Biochemist: How does this starting antibody Fv sit on its target, the ETS domain-containing protein from Helobdella robusta?

Target: GCSGQIQLWQFLLELLSDAGNSNFISWEGDGGEFKLVDPDEVARKWGEKKSKPNMNYDKLSRALRYYYDKNIMAKVQGKRYAYKFDFVGLAQALQPPSTNG

Starting design: VH: DVQLQESGPSLVKPSQTLSLTCSVTGDSISLQIWSWIRKFPGNRLEYMGYVFTPQVKYYNPSLKSRISITRDTSKNQYYLDLNSVTTEDTATYYCANLLLEYWGQGTLVTVSA VL: DIVLTQSPATLSVTPGNSVSLSCRASQSASSRLHWYQQKSHESPRLLIKAISERMSGIPSRFSGSGSGTDFTLSINSVETEDFGMYFCQQSQSNPLTFGGGTKLEIK

In silico complex, binder last:
Amino acid sequence: GCSGQIQLWQFLLELLSDAGNSNFISWEGDGGEFKLVDPDEVARKWGEKKSKPNMNYDKLSRALRYYYDKNIMAKVQGKRYAYKFDFVGLAQALQPPSTNG
Amino acid sequence: DVQLQESGPSLVKPSQTLSLTCSVTGDSISLQIWSWIRKFPGNRLEYMGYVFTPQVKYYNPSLKSRISITRDTSKNQYYLDLNSVTTEDTATYYCANLLLEYWGQGTLVTVSA
Amino acid sequence: DIVLTQSPATLSVTPGNSVSLSCRASQSASSRLHWYQQKSHESPRLLIKAISERMSGIPSRFSGSGSGTDFTLSINSVETEDFGMYFCQQSQSNPLTFGGGTKLEIK
Repeated sequence: GCSGQIQLWQFLLELLSDAGNSNFISWEGDGGEFKLVDPDEVARKWGEKKSKPNMNYDKLSRALRYYYDKNIMAKVQGKRYAYKFDFVGLAQALQPPSTNG
Repeated sequence: DVQLQESGPSLVKPSQTLSLTCSVTGDSISLQIWSWIRKFPGNRLEYMGYVFTPQVKYYNPSLKSRISITRDTSKNQYYLDLNSVTTEDTATYYCANLLLEYWGQGTLVTVSA
Repeated sequence: DIVLTQSPATLSVTPGNSVSLSCRASQSASSRLHWYQQKSHESPRLLIKAISERMSGIPSRFSGSGSGTDFTLSINSVETEDFGMYFCQQSQSNPLTFGGGTKLEIK
């Protein structure tokens, strides 16, 4: 489909949907937890997608921390490079903006 | 307007698999996260689980490995399969989105010999 | 699991009077506590989301309040169409859970 203004969470879900990417990103269990198996490779691919050649994990991880405030994602305590989607928060973020039905 | 409608058998025998369909109109199922909920006799509601993608699902531990929730985006439908049912699975079954804002009308499923 | 305990189980009220329904969570539900009405032979209807946000079309006599673990649904001047079951529901953690319900009935 169209790749206009792709958001990082969408990009991560695209990567996670393809088992061929498991050497650098993979789901952990059944609840939205995932691990950046190779954080530098994930950052490099994000940089390619956004035409940002200076993208690195430090910048990517700061973008991920923004999602904590939006209730889209959380860091998994005690596991390096592990994050968990908050799908209730994501579902709320997908709602149309101007009408609260 | 989003509308949901449950369909499937109203009577299932013990040990069989309960299979239900939720048909969604007014929105593409690929754009939301979709749930199954059931209400037992006596007004107790139980959240059963959700599906977003084939890899992103959640099942209530109370149902263990008996439950499967799947979807077919080409038919705009998602499905509940509950294995090895007993009379304790008699309930009204609802489909809904994850935020539980849109509900189907519900379908009563009786498990009886 | 977050267990939601609703009280009272049954509340008898004369129309025109005001009532409060309680929902207590076994651990913090944060702001992700919601209220539903269910009348006989109908699907649940979302009344209030996120503690206090009344859904479109819900009369102003319904209001929600509380925080953390203690939540209240208030109905000012109960009308005859308000009788039925009321459930609280939390979406803070999986599994999503419901309270056992409060039956609002005519006195």

Structural biologist: All structures and binding outcomes here are computed, not measured. H: and L: mark the antibody's heavy and light chains, target residues have no prefix, and numbering is sequential along each chain.

H:Ile33, H:Tyr50, H:Phe52, H:Val56 and H:Leu98 gather around Phe87 on a target helix. CDR-H3 follows that helix toward Gln95, while the light chain meets Asp86 and Val88.

Biochemist: What does H:p.Leu31Phe/L:p.Arg32Ala do?

Structural biologist: H:Leu31 in CDR-H1 grazes Leu94, while L:Arg32 in CDR-L1 forms a salt bridge with Asp86 and rests against Val88. Predicted binding is much weaker. No reliable pose emerges; alanine cannot make the bridge, but either swap could be responsible.

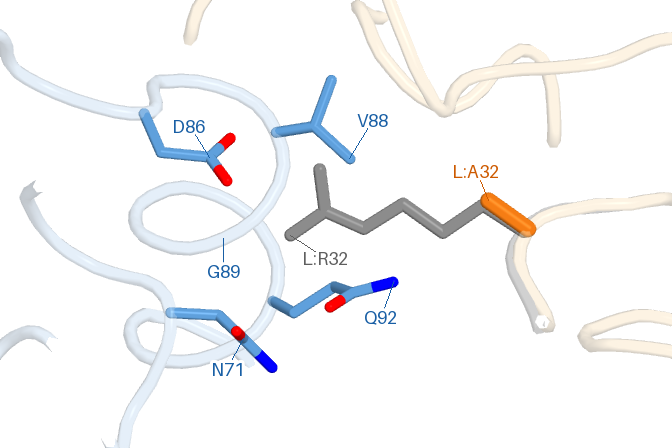
L:p.Arg32Ala near Asp86 and Val88, with the old side chain gray, the new one orange and target residues blue. Only one of the repeated predictions is pictured each time, with dashes for its possible hydrogen bonds; the text follows the consensus of the predictions, so the two can differ.

Biochemist: And H:p.Tyr50Phe/L:p.Arg32Leu?

Structural biologist: This replaces the same arginine and H:Tyr50, a CDR-H2 contact of Phe87. Predicted affinity is lower. H:Phe50 still meets Phe87, but L:Leu32 finds no stable partner, and H:Ile33 and H:Phe52 leave Phe87. Losing the charge pair may let the interface slip.

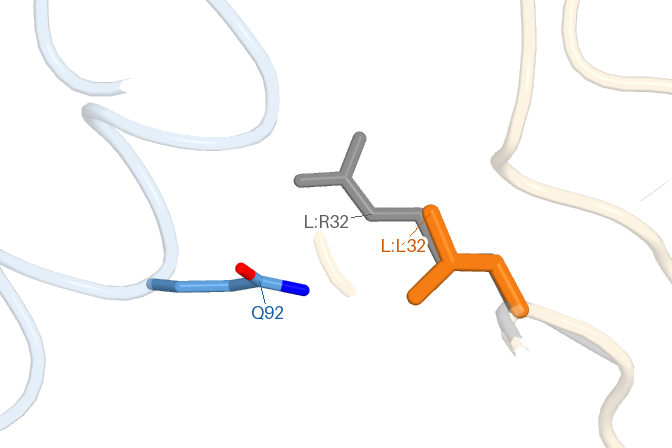
L:p.Arg32Leu with target Gln92.

Biochemist: What about H:p.Gln55Met/H:p.Leu99Gln?

Structural biologist: H:Gln55 in CDR-H2 lies against Trp27, and H:Leu99 in CDR-H3 covers Ala91, Gln92 and Gln95. Predicted binding is sharply reduced. The mutant cannot be placed confidently; polar glutamine may cover the helix less well than leucine.

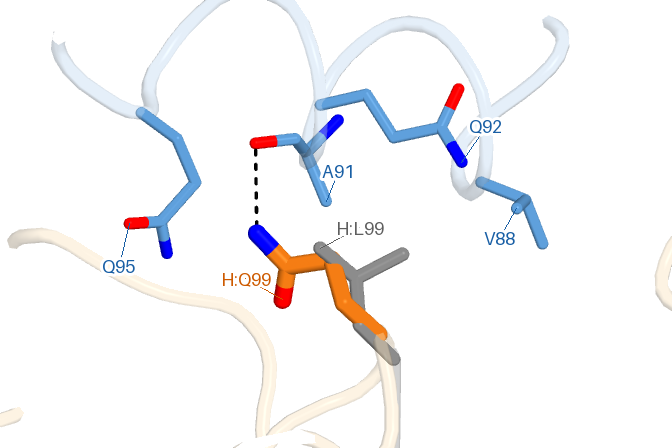
H:p.Leu99Gln beside Ala91, Gln92 and Gln95.

Biochemist: And H:p.Gln55Met/H:p.Leu99Ser?

Structural biologist: The same contacts are at stake, and predicted binding is weaker. The pose is again uncertain. Serine offers little packing surface, although the methionine shared by both mutants could also contribute.

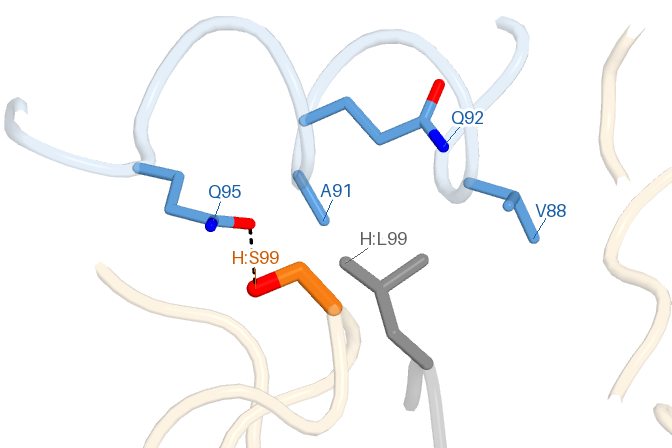
H:p.Leu99Ser beside Ala91, Gln92 and Gln95.

Biochemist: How does L:p.Arg32His/L:p.Lys49His fare?

Structural biologist: The arginine pairs with Asp86, while framework residue L:Lys49 has no lasting target contact. Predicted affinity is far lower, with no dependable pose. Histidine, shorter and mostly neutral, probably cannot maintain the bridge.

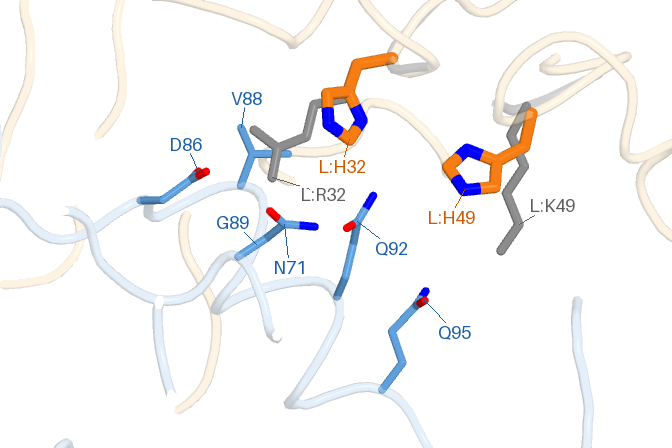
L:p.Arg32His/L:p.Lys49His with Asp86, Val88 and Gln92.

Biochemist: What happens with H:p.Leu31Lys/H:p.Gln55Ser?

Structural biologist: The leucine skims Leu94 and the glutamine meets Trp27. Predicted binding is stronger, so this becomes the parent sequence for further swaps. H:Lys31 still only skims Leu94, while H:Ser55 settles against Ser17. A small polar residue may fit better there, though neither swap is isolated.

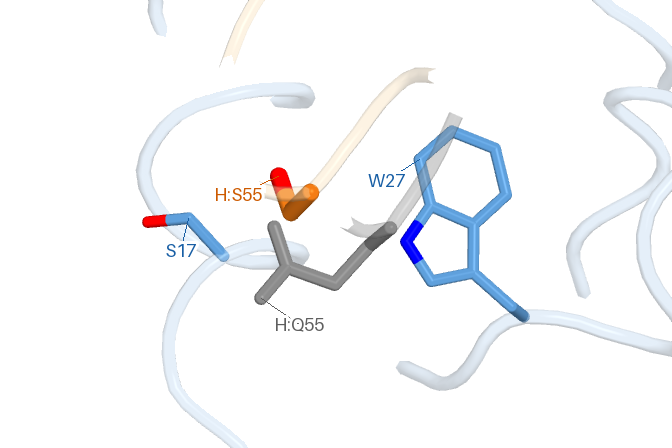
H:p.Gln55Ser with Ser17 and Trp27.

Biochemist: And H:p.Tyr58Ile/H:p.Leu99Phe?

Structural biologist: H:Tyr58 in CDR-H2 brushes Asp30, and H:Leu99 lies along the helix. Predicted binding is essentially unchanged, so the parent sequence stays. H:Ile58 reaches Gly31 and Phe87, and H:Phe99 adds Val88, but H:Ile33 and H:Leu98 lose Phe87. Gains and losses may cancel.

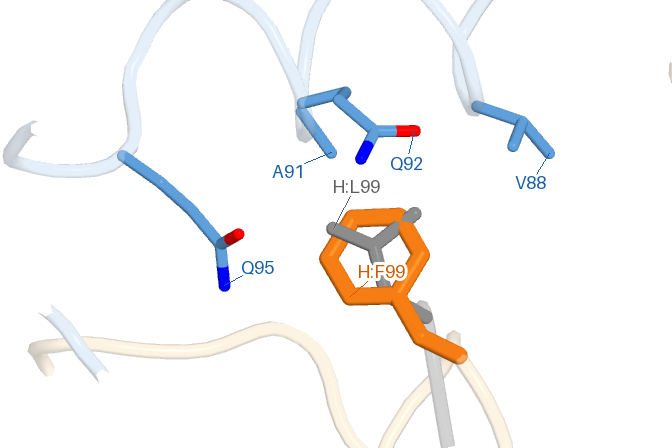
H:p.Leu99Phe with Val88, Ala91, Gln92 and Gln95.

Biochemist: What about H:p.Tyr58Gln/H:p.Leu99Phe?

Structural biologist: The same residues go, and predicted affinity is much lower. No trustworthy pose emerges. Only heavy position 58 differs from the previous mutant, suggesting that it needs some hydrophobic surface, at least alongside H:Phe99.

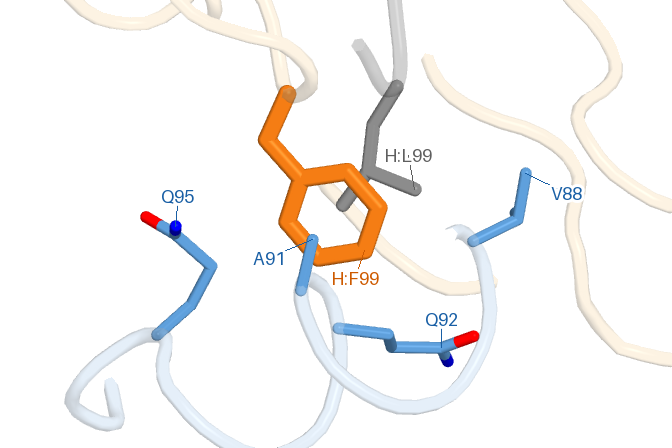
H:p.Leu99Phe near Val88, Ala91, Gln92 and Gln95.

Biochemist: What does H:p.Glu101Arg/L:p.Ser91Asn do?

Structural biologist: H:Glu101 in CDR-H3 hydrogen-bonds to Gln95, and L:Ser91 in CDR-L3 touches Val88. Predicted binding is improved, and both swaps join the parent sequence. L:Asn91 keeps Val88, H:Arg101 has no persistent partner, and H:Phe52 gains packing against Leu13. The interface may settle better, but the contacts don't clearly explain the gain.

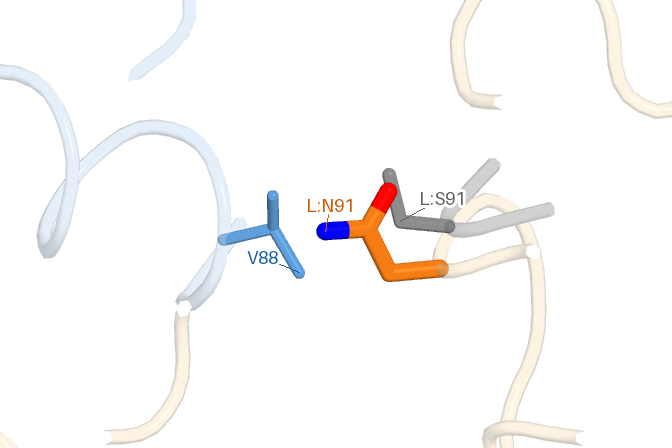
L:p.Ser91Asn beside Val88.

Biochemist: And H:p.Gln32Arg/L:p.Ser30Gly?

Structural biologist: H:Gln32 in CDR-H1 grazes Leu94, while L:Ser30 in CDR-L1 makes no regular contact. Predicted affinity is about the same, and neither swap is kept. H:Arg32 only brushes Gln95 and L:Gly30 stays unengaged, so both positions seem peripheral.

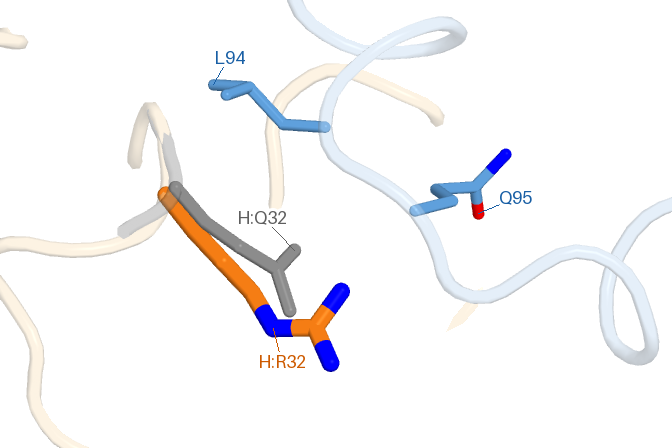
H:p.Gln32Arg with Leu94 and Gln95.

Biochemist: How about H:p.Phe52Trp/H:p.Asn97Thr?

Structural biologist: H:Phe52 in CDR-H2 now nestles among Trp9, Leu13, Leu90 and Leu94; H:Asn97 in CDR-H3 has no stable target partner. Predicted binding is far weaker. H:Trp52 retains only Leu13 and Leu94, H:Leu98 loses Val88, and H:Leu99 loses Gln95. Tryptophan may be too bulky, or H:Thr97, still unengaged, may reshape its loop.

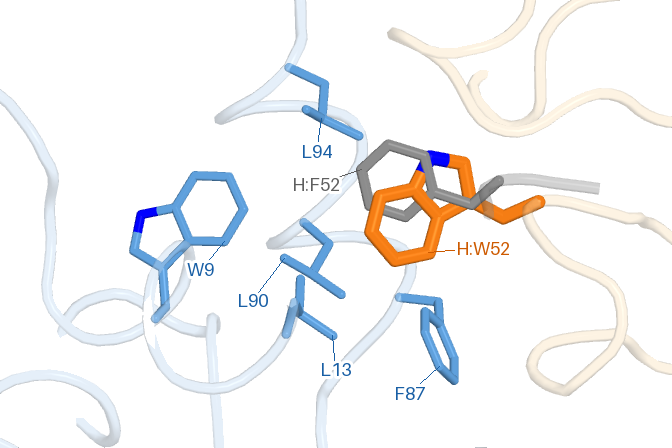
H:p.Phe52Trp among Trp9, Leu13, Leu90 and Leu94.

Biochemist: And H:p.Tyr102Ser/L:p.Arg32Lys?

Structural biologist: H:Tyr102 in CDR-H3 makes no lasting contact, whereas the arginine holds Asp86 and Val88. The mutant has much lower predicted affinity. L:Lys32 keeps the salt bridge but loses Val88, so charge alone may not suffice. H:Ser102 remains off the target but could support its loop less well.

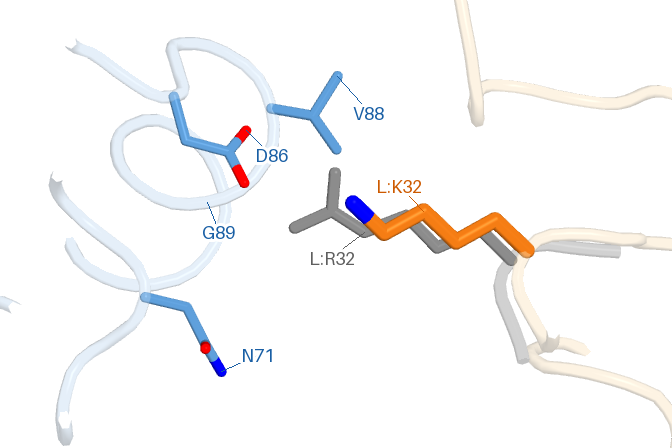
L:p.Arg32Lys near Asp86 and Val88.

Biochemist: What happens with H:p.Tyr50Lys/H:p.Leu98Val?

Structural biologist: H:Tyr50 now only grazes Phe87, while H:Leu98 in CDR-H3 presses against Phe87, Val88 and Ala91. Predicted binding is greatly reduced, and the pose is unresolved. Added charge and a shorter side chain could each disrupt this hydrophobic patch.

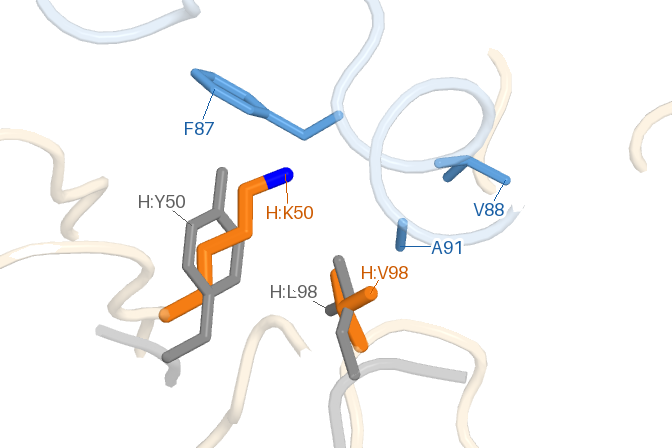
H:p.Tyr50Lys/H:p.Leu98Val with Phe87, Val88 and Ala91.

Biochemist: And H:p.Tyr50His/L:p.Ser56His?

Structural biologist: The tyrosine skims Phe87, and L:Ser56 in CDR-L2 skims Asn100. Predicted binding is weaker. H:His50 loses its contact, while L:His56 merely brushes Thr99 and Asn100. The smaller, more polar ring may enclose Phe87 less well.

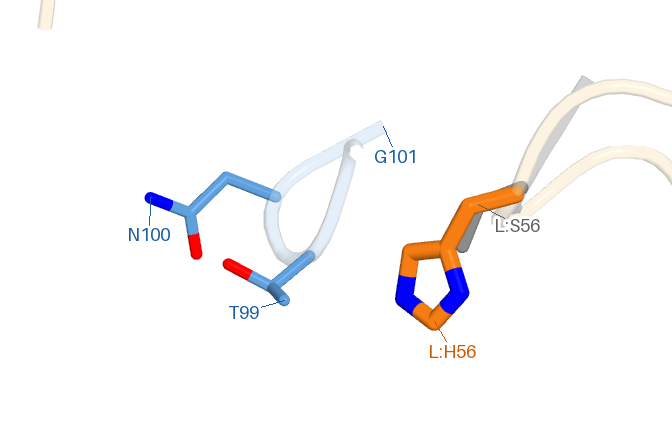
L:p.Ser56His near Thr99 and Asn100.

Biochemist: What about L:p.Arg32Ser/L:p.Asn91Phe?

Structural biologist: Both old residues touch Val88, and the arginine also bridges to Asp86. Predicted affinity is far lower, without a reliable pose. Serine cannot supply the charge, and phenylalanine may crowd Val88.

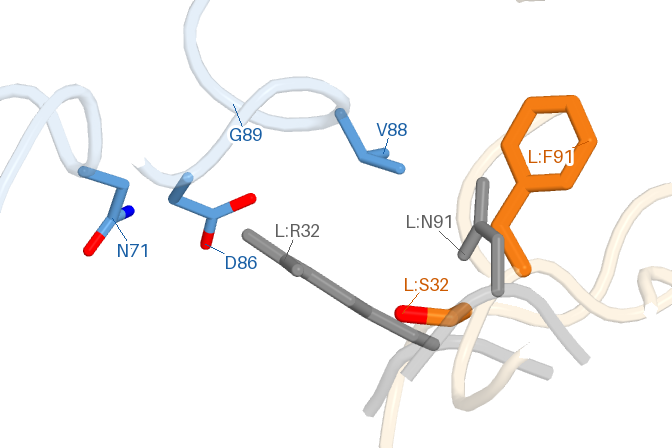
L:p.Arg32Ser/L:p.Asn91Phe with Asp86 and Val88.

Biochemist: How does H:p.Tyr50Ala/L:p.Asn91Thr fare?

Structural biologist: The tyrosine lightly borders Phe87, and the asparagine meets Val88. Predicted binding is much weaker. Placement is uncertain, but alanine may leave a cavity, and branched threonine may fit awkwardly.

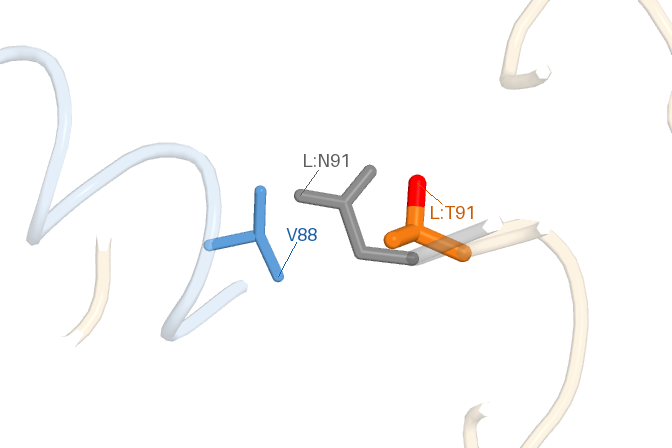
L:p.Asn91Thr beside Val88.

Biochemist: And H:p.Ser55Arg/L:p.Arg32Gln?

Structural biologist: The serine rests against Ser17, and the arginine engages Asp86 and Val88. Predicted binding is strongly reduced, with no dependable pose. Neutral glutamine cannot form the salt bridge, and H:Arg55 may be too large for its site.

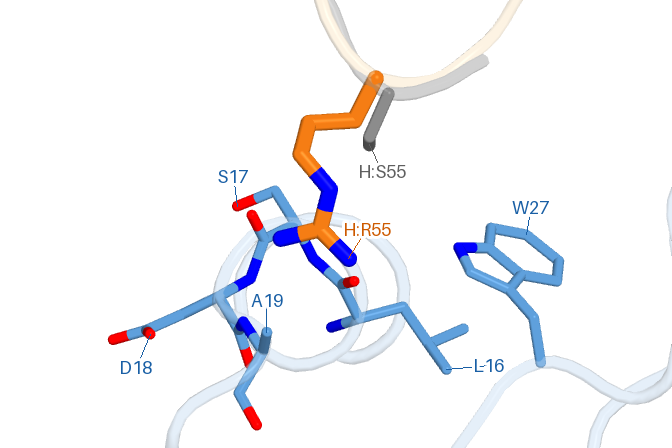
H:p.Ser55Arg near Ser17, Asp18 and Trp27.

Biochemist: What does H:p.Phe52Ala/H:p.Ser55His do?

Structural biologist: The phenylalanine contacts Trp9, Leu13, Leu90 and Leu94, and the serine contacts Ser17. Predicted affinity is much lower. H:His55 keeps Ser17, but H:Ala52 loses hold of the target, making the vacated hydrophobic patch the likelier cause.

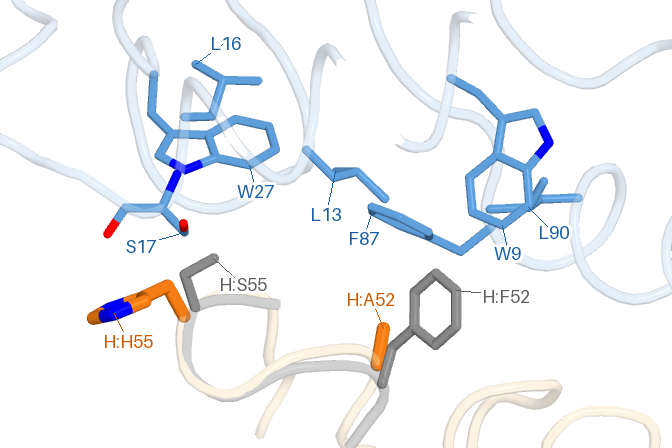
H:p.Phe52Ala/H:p.Ser55His with Trp9, Leu13, Ser17 and Leu90.

Biochemist: Which design comes out best overall?

Structural biologist: The one carrying H:p.Leu31Lys/H:p.Gln55Ser/H:p.Glu101Arg/L:p.Ser91Asn. Its predicted binding is far stronger than the starting design's, with moderate confidence in the modelled interface.

Final design: VH: DVQLQESGPSLVKPSQTLSLTCSVTGDSISKQIWSWIRKFPGNRLEYMGYVFTPSVKYYNPSLKSRISITRDTSKNQYYLDLNSVTTEDTATYYCANLLLRYWGQGTLVTVSA VL: DIVLTQSPATLSVTPGNSVSLSCRASQSASSRLHWYQQKSHESPRLLIKAISERMSGIPSRFSGSGSGTDFTLSINSVETEDFGMYFCQQNQSNPLTFGGGTKLEIK

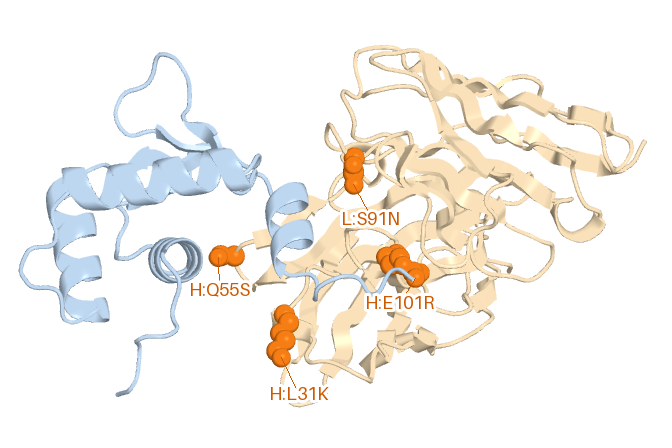
The whole final complex, with the target pale blue, the binder pale orange and side chains that differ from the start as orange spheres.

Biochemist: So what does this target want from a binder?

Structural biologist: The predictions favor hydrophobic cover over Phe87 and its helix, supplied by H:Ile33, H:Val56, H:Leu98 and H:Leu99, with H:Phe52 fitted among Trp9, Leu13, Leu90 and Leu94. They favor L:Arg32, which combines a salt bridge to Asp86 with packing against Val88, and retaining H:Tyr50 despite its light contact. Compact polar residues, H:Ser55 and L:Asn91, suit the edges.

They disfavor replacing that arginine, even with lysine, shrinking or enlarging H:Phe52, shortening H:Leu98, or making heavy position 99 polar. Because the swaps come in pairs, these preferences for individual positions remain inferences.